Interviewer: What is the target?

Designer: A protein containing an RNA polymerase sigma-70 region 4 domain, though the sequence here may cover only part of it.

Interviewer: And the site?

Designer: A mostly helical surface, where acidic side chains and lysines mix with hydrophobic patches. Nothing here comes from a binding experiment: structures and outcomes alike are computed predictions.

Interviewer: The target sequence is: MKNTYQLELNKIENKLVVGSAKLLSKVAEAVNDLQNKKPSTKEKQNLLEEIKVGLKAYQELEVLKLHFKGVPNKTIAIDFGLSEARISQLLKKTKAEWLK

The starting antibody Fv, numbered sequentially along each chain, is: VH: QVQLQESGGGLVNLGGSMTLSCVASGFTFSKYAMSWVRQTPEKTLELVAAISDDGSETYYPDTLKGRVTISRDNAKKTLYLQMSSLNFEDTALYYCARAKLFSYLVAYWGQGTTVTVSS VL: DIELTQSPPSLPVSLGDQVSISCRSSQSLQDKYGFRYLHWYLQKPGQSPKLVIYKIVLRDSGVPDRFSGSGSGTDFTLKISRVAAEDLGLYFCSQTLDLLQTFGSGTKLEIK

Backbone model:
Amino acid sequence: MKNTYQLELNKIENKLVVGSAKLLSKVAEAVNDLQNKKPSTKEKQNLLEEIKVGLKAYQELEVLKLHFKGVPNKTIAIDFGLSEARISQLLKKTKAEWLK
Amino acid sequence: QVQLQESGGGLVNLGGSMTLSCVASGFTFSKYAMSWVRQTPEKTLELVAAISDDGSETYYPDTLKGRVTISRDNAKKTLYLQMSSLNFEDTALYYCARAKLFSYLVAYWGQGTTVTVSS
Amino acid sequence: DIELTQSPPSLPVSLGDQVSISCRSSQSLQDKYGFRYLHWYLQKPGQSPKLVIYKIVLRDSGVPDRFSGSGSGTDFTLKISRVAAEDLGLYFCSQTLDLLQTFGSGTKLEIK
Repeated sequence: MKNTYQLELNKIENKLVVGSAKLLSKVAEAVNDLQNKKPSTKEKQNLLEEIKVGLKAYQELEVLKLHFKGVPNKTIAIDFGLSEARISQLLKKTKAEWLK
Repeated sequence: QVQLQESGGGLVNLGGSMTLSCVASGFTFSKYAMSWVRQTPEKTLELVAAISDDGSETYYPDTLKGRVTISRDNAKKTLYLQMSSLNFEDTALYYCARAKLFSYLVAYWGQGTTVTVSS
Repeated sequence: DIELTQSPPSLPVSLGDQVSISCRSSQSLQDKYGFRYLHWYLQKPGQSPKLVIYKIVLRDSGVPDRFSGSGSGTDFTLKISRVAAEDLGLYFCSQTLDLLQTFGSGTKLEIK
């Protein structure tokens, strides 16, 4: 029982670490394109939106990672400049998306 | 300029084995994920294998697992594909391919090396 | 398994024509964050494939602006506003939603 529970926690943490790395790679790809591909005005807007969405999703996943490490919501809220209520909302959303 | 030079193709007997090589130049090889993609005589494109920039992660289609191995030597700027238990469906033009930076999206293709499986 | 269906399989054209090539996916190629995973390649006769459009709408470096990509969800289009001789060849759509990239069946753009 204890080993099974710890294996499930390790799988969750690995999934979140892998997911964060993938989101950051998407952001890095878009930033590289902005710097090196000479995009048109329309293409720039697409790349900027991709960066904004990716950073938001990355932040939400980082909040979830801290939660699983046992960091209190108040501390997470201070570190991210958000309310505790907003952290609670993000955790509910992000758990539903990542921990089905 | 980016160059990918494949070699090691040729005629192989049914059930045989072969190793393909790809020498890269004109870019920082160790920063890019790499892939092997094959094109059948019917012109169908199929990913054969992909490998991360540092070689720590490899990916294969389920239909090829167990008989195909991708590897890389970043010091020699060389990508490898080992193939075994070859059958007629493995007859194809095999491309070495470089992904876009920070992804596995194939973005640059070599000229290819032909593998022909015969009886 | 994500299936990519291209139409038409062959597209006879005259130089200067405006043409559209269609690609349909069995699944959405935009994830829950809106990231896009549909790409287009051109293989000119006797040459290796080259990336033309990625993430539905972005032209790769050196691709002329007569090429444009559009679509969302499961339906995607590559448009060429004035077909030139160098645009002839085999067009593939491709997806990277699954880590293992796959390719569509192809559309051959050729002279009537």

How do they meet?

Designer: Heavy CDR-H3 lies against target A28, E29, N32 and D33. Light CDR-L1 reaches target K26, E97 and W98, while CDR-L2 faces the stretch from target E43 to E50. Each candidate is compared with the best design so far, the parent sequence.

Interviewer: Does light K32R/Y54T/V57P sacrifice predicted binding strength?

Designer: Yes, heavily, and the parent sequence stays. Light K32 hydrogen-bonds to the backbone of target E97, framework residue light Y54 rests on and hydrogen-bonds to target D33, and light V57 grazes target E43 and N46. Threonine may be too short to replace that tyrosine, and proline may distort CDR-L2, but the candidate has no reliable pose and the causes can't be separated.

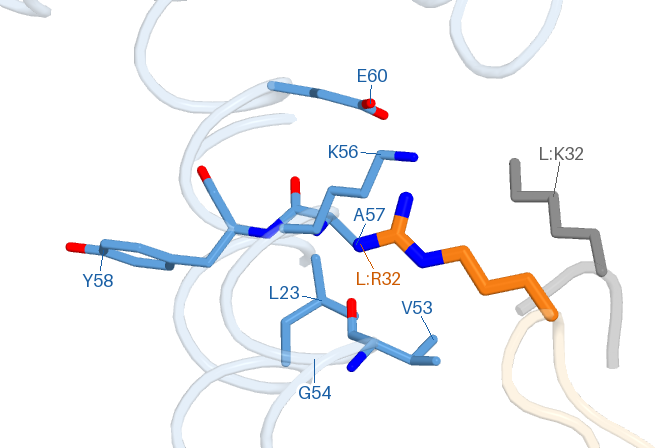
Light K32R overlaid on the earlier design's pose near target A57 and E60, with the old side chain gray, the new one orange and target residues blue. Throughout, dashed lines are the polar contacts of just the one model drawn; the discussion ignores those that don't recur across predictions.

Interviewer: How's predicted binding affected by heavy F102Y?

Designer: Positively, and the mutation enters the parent sequence. Both rings sit against target A28, E29 and N32, so the contacts don't explain the gain. Perhaps the hydroxyl suits these polar surroundings while the ring keeps its fit.

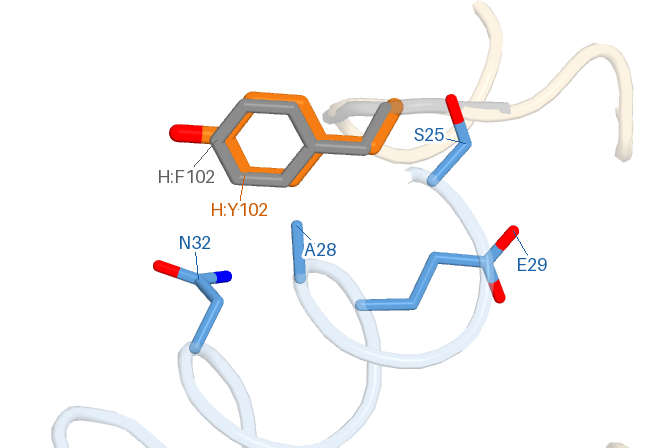
Heavy F102Y beside target S25, A28, E29 and N32.

Interviewer: Classify the predicted effect of heavy Y102I with light Y37V/Y54F on affinity: enhancing, neutral or detrimental?

Designer: Strongly detrimental, so none is kept. Isoleucine removes the ring lying on target A28, E29 and N32. Valine removes the light Y37 ring and its hydrogen bond to target K26, and phenylalanine lacks the hydroxyl that light Y54 offers target D33. Any of these could contribute, and no convincing pose emerges.

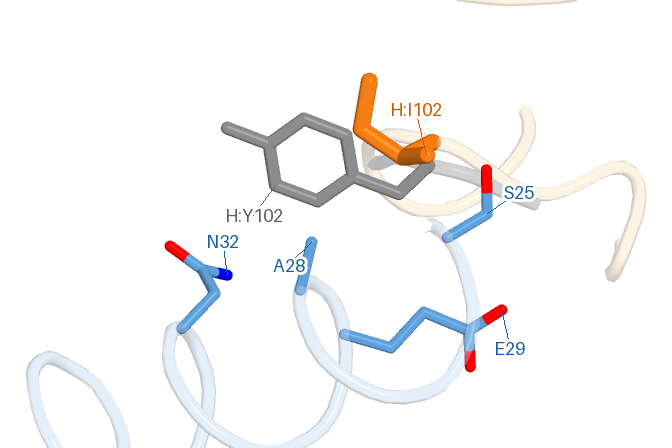
Heavy Y102I overlaid on the earlier design's pose, with target A28, E29 and N32.

Interviewer: Does light L58Y cost binding strength in the model?

Designer: No, predicted strength improves, and this becomes the parent sequence. In CDR-L2, leucine touches target E43 and L47. Tyrosine keeps those, extends to target N46 and E50, and hydrogen-bonds to E50 and the L47 backbone. A larger ring with a polar tip seems to suit this mixed patch, enough to outweigh losing light R59's salt bridge to target E43 and light K32's packing against target E97.

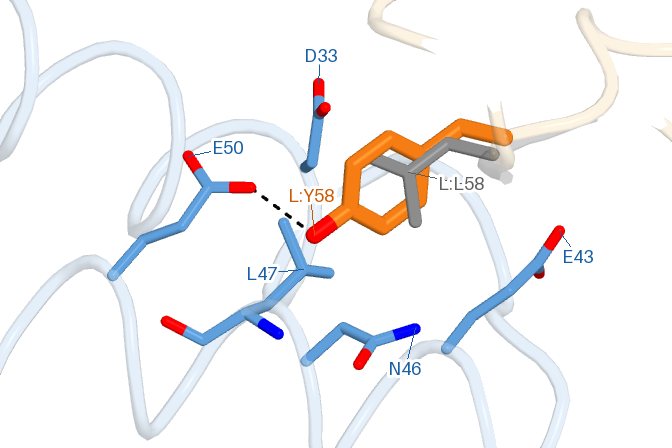
Light L58Y among target E43, N46, L47 and E50.

Interviewer: What does heavy L101D do to predicted binding?

Designer: It weakens it sharply and is dropped. This CDR-H3 leucine only brushes target E29 and N32, yet with aspartate the complex has no dependable pose. A negative charge beside target E29 is a plausible cause. Even a marginal position can be sensitive to its neighbors' charge.

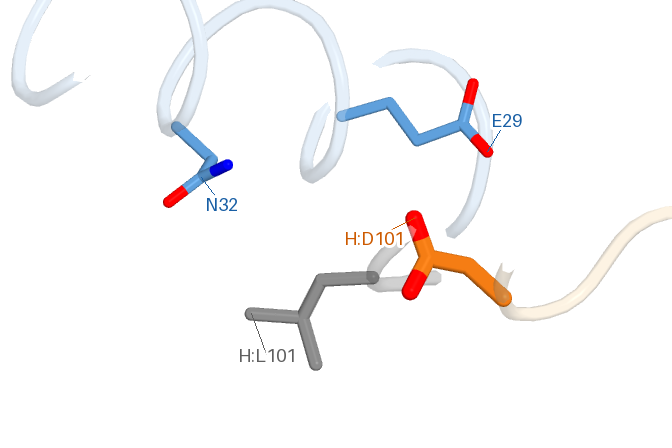
Heavy L101D next to target E29 and N32.

Interviewer: Is heavy Y102R expected to be enhancing, neutral or detrimental for affinity?

Designer: Very detrimental in the prediction, so tyrosine stays. Arginine might seem a natural partner for target E29, but no credible pose forms. Since phenylalanine and tyrosine both fit against target A28, E29 and N32, I infer that an aromatic ring matters more here than an opposite charge.

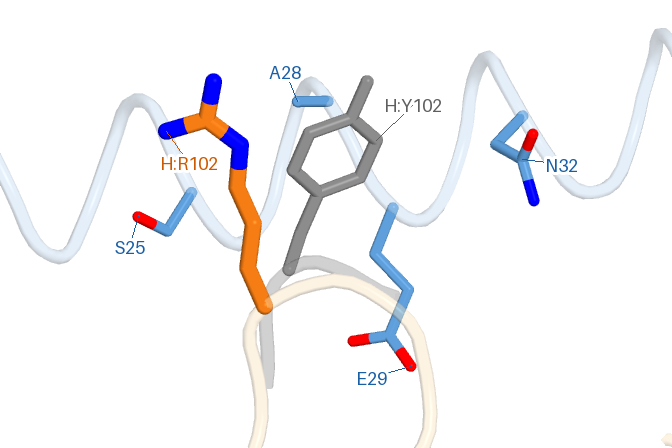
Heavy Y102R with target S25, A28, E29 and N32.

Interviewer: Does heavy K100Q sacrifice modelled binding strength?

Designer: Yes, and it isn't retained. Lysine in CDR-H3 forms a salt bridge with target D33, despite lying near the like-charged target K37. Glutamine merely skims target E29. Heavy Y102 also trades target A28 and N32 for S25, and heavy S103 loses target E29, although light Y37 gains a hydrogen bond to target K26. The positive charge seems worth more than the repulsion it risks.

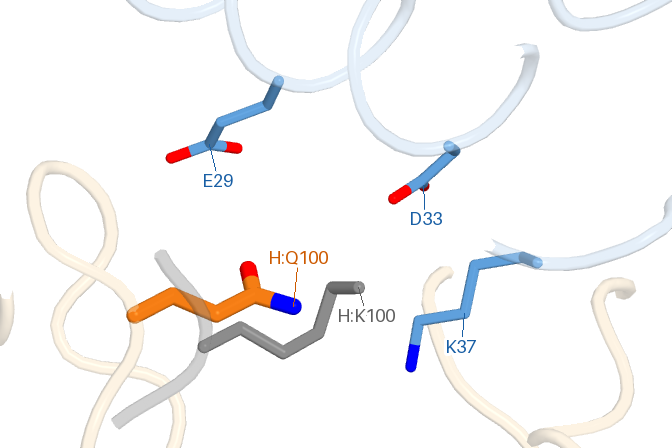
Heavy K100Q near target E29, D33 and K37.

Interviewer: How's predicted binding affected by heavy S103Y with light F35N/R36T?

Designer: Very negatively, and the parent sequence is unchanged. Heavy S103 sits against target E29, where tyrosine could be too bulky. Asparagine takes away light F35's ring from target K26 and E50, while light R36 by now hardly reaches target N46. Without a trustworthy pose, crowding and lost packing are both only possibilities.

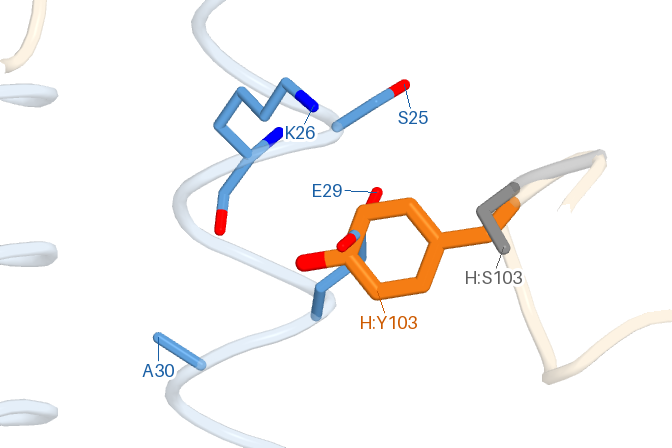
Heavy S103Y overlaid on the earlier design's pose, with target S25, K26, E29 and A30.

Interviewer: How would you classify the computed effect on affinity of heavy L101N with light V57K/Y58N?

Designer: Severely detrimental, so all are discarded. Heavy L101 and light V57 have only glancing contacts, whereas light Y58 spreads across target E43, N46, L47 and E50. Asparagine is unlikely to span that patch, making it a natural suspect, but the pose is unresolved and the other mutations may share the blame.

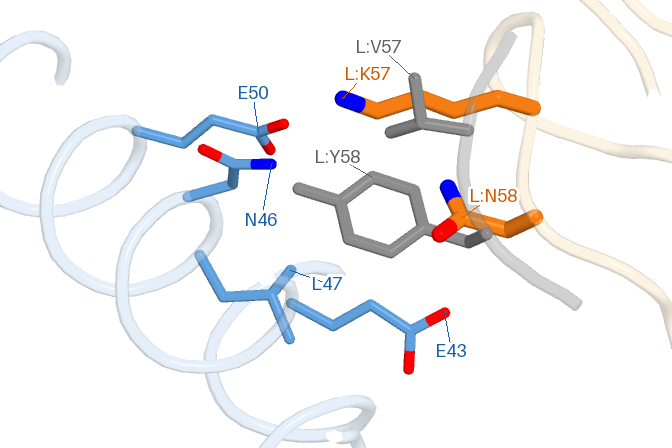
Light V57K/Y58N beside target E43, N46, L47 and E50.

Interviewer: Does heavy L101V give up any predicted binding strength?

Designer: No, predicted strength is about preserved, and without a gain the parent sequence keeps leucine. Valine settles against target N32, which leucine only brushes. Taken with the aspartate result, this suggests the position tolerates a smaller hydrophobic residue much better than an acid.

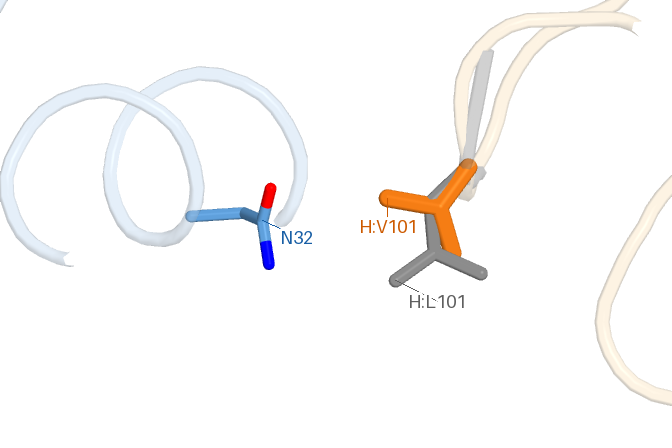
Heavy L101V against target N32.

Interviewer: How does predicted binding respond to heavy K100N with light Y37D/V57K?

Designer: It falls steeply, and nothing carries forward. Asparagine can't reproduce heavy K100's salt bridge to target D33, aspartate removes light Y37's ring from target K26, and lysine adds charge where light V57 skirts target E43 and N46. The loss agrees with the glutamine result at heavy 100, but no clear pose forms, and I can't assign it to one mutation.

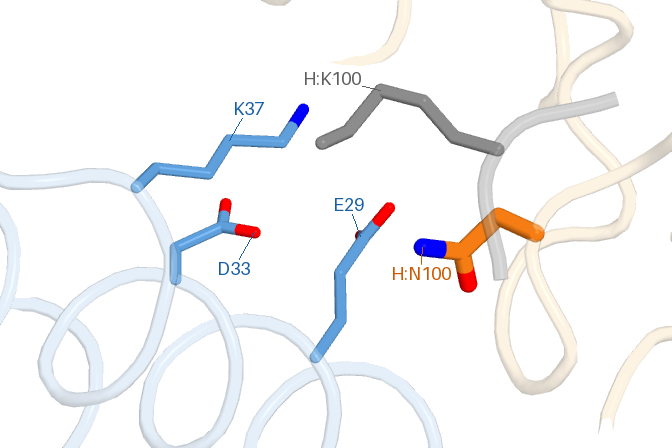
Heavy K100N near target E29, D33 and K37.

Interviewer: Classify heavy K100R/Y104P with light K32Y for predicted affinity.

Designer: Enhancing, and all three join the parent sequence. Heavy R100 keeps the salt bridge to target D33 and also packs against and pairs with target E29, as arginine's broad charged tip allows. It remains near target K37. Light Y32 swaps a hydrogen bond to the target E97 backbone for packing on target K93 and E97. Heavy 104 has no steady contact before or after.

Elsewhere, light Y33 gains packing on target W98 but loses L23, light F35 reaches target V53, light Y37 hydrogen-bonds to target K26, and heavy S103 leaves target E29. The credit belongs to the set.

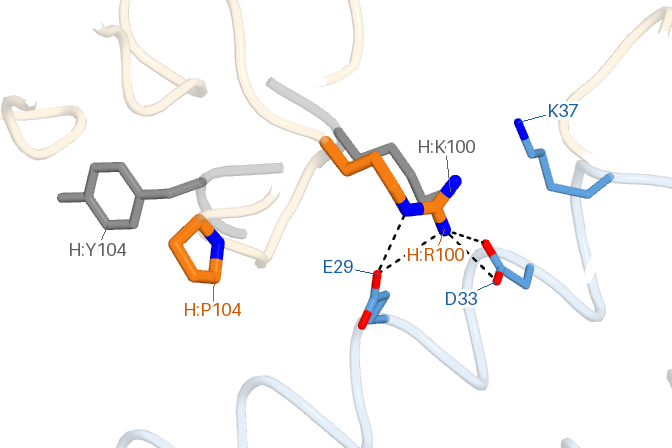
Heavy K100R/Y104P with target E29, D33 and K37.

Interviewer: Does light F35Y sacrifice computed binding strength?

Designer: No, it is predicted to stay about level, and phenylalanine remains. Both rings lie on target K26, E50 and V53. Tyrosine adds hydrogen bonds to the backbone of target E50 and G54 but loses target L23. The changes may cancel, so extra hydrogen bonds don't guarantee a gain.

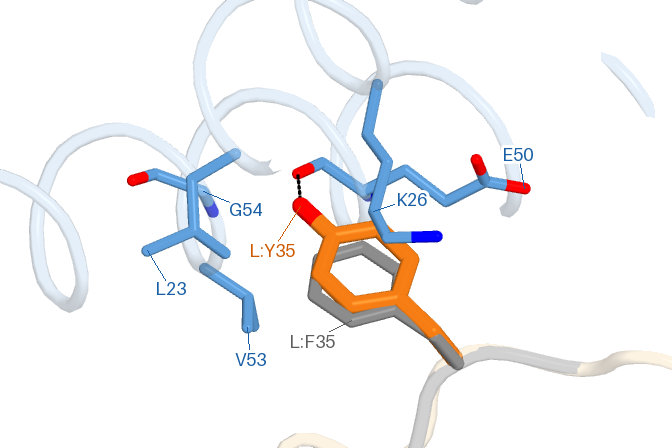
Light F35Y among target L23, K26, E50, V53 and G54.

Interviewer: How's predicted binding affected by light D60E?

Designer: It isn't, really, so aspartate stays. Light D60 pairs with target K37 in the starting design, but has no steady contact in the current parent sequence. The longer glutamate finds none either, which probably explains the indifference.

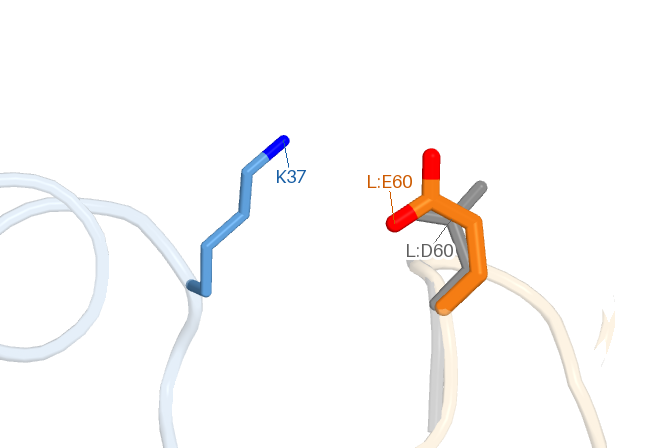
Light D60E and target K37.

Interviewer: For predicted affinity, is light Y37Q enhancing, neutral or detrimental?

Designer: Detrimental, and it is left out. This CDR-L1 tyrosine both lies against target K26 and hydrogen-bonds to it, while glutamine scarcely reaches it. Light Y33 regains target L23, without making up the difference. Polarity alone seems a poor substitute for a ring that supports the lysine's long side chain.

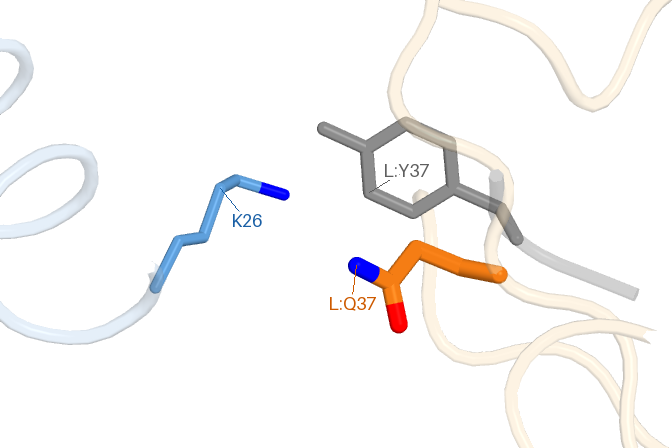
Light Y37Q beside target K26.

Interviewer: Which design comes out best overall?

Designer: The one carrying heavy K100R/F102Y/Y104P and light K32Y/L58Y. It is predicted to bind far better than the start, with a confidently modelled interface.

Its sequence is: VH: QVQLQESGGGLVNLGGSMTLSCVASGFTFSKYAMSWVRQTPEKTLELVAAISDDGSETYYPDTLKGRVTISRDNAKKTLYLQMSSLNFEDTALYYCARARLYSPLVAYWGQGTTVTVSS VL: DIELTQSPPSLPVSLGDQVSISCRSSQSLQDYYGFRYLHWYLQKPGQSPKLVIYKIVYRDSGVPDRFSGSGSGTDFTLKISRVAAEDLGLYFCSQTLDLLQTFGSGTKLEIK

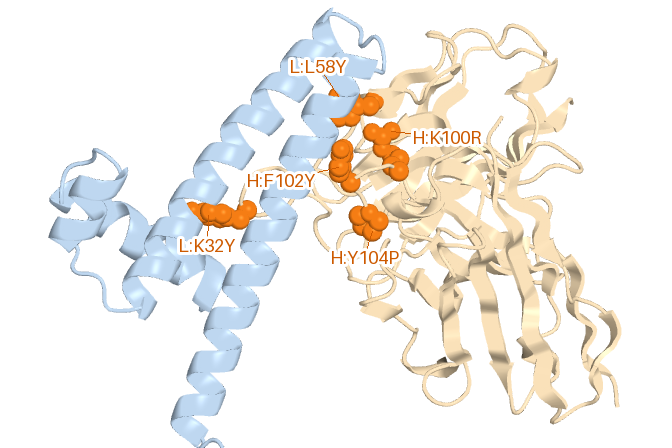
The whole final complex, with the target pale blue, the binder pale orange and side chains that differ from the start as orange spheres.

Interviewer: So what does this target want from a binder?

Designer: The predictions favor positive charge facing its acids: arginine or lysine at heavy 100 for target D33, and light K55 between target E29 and E50. They also favor aromatic rings along the helices. Single mutations support tyrosine at heavy 102 for target A28, E29 and N32, at light 58 for the patch around target L47 and E50, and at light 37 for target K26. Light 35 accepts phenylalanine or tyrosine.

The modelled interface also uses light Y32 on target K93 and E97, light Y33 on target W98, light Y54 on target D33, and light R59's backbone bond to target E43, though none is tested alone.

The predictions argue against aspartate at heavy 101, arginine at heavy 102, losing the charge at heavy 100, and trading contacting rings for smaller side chains.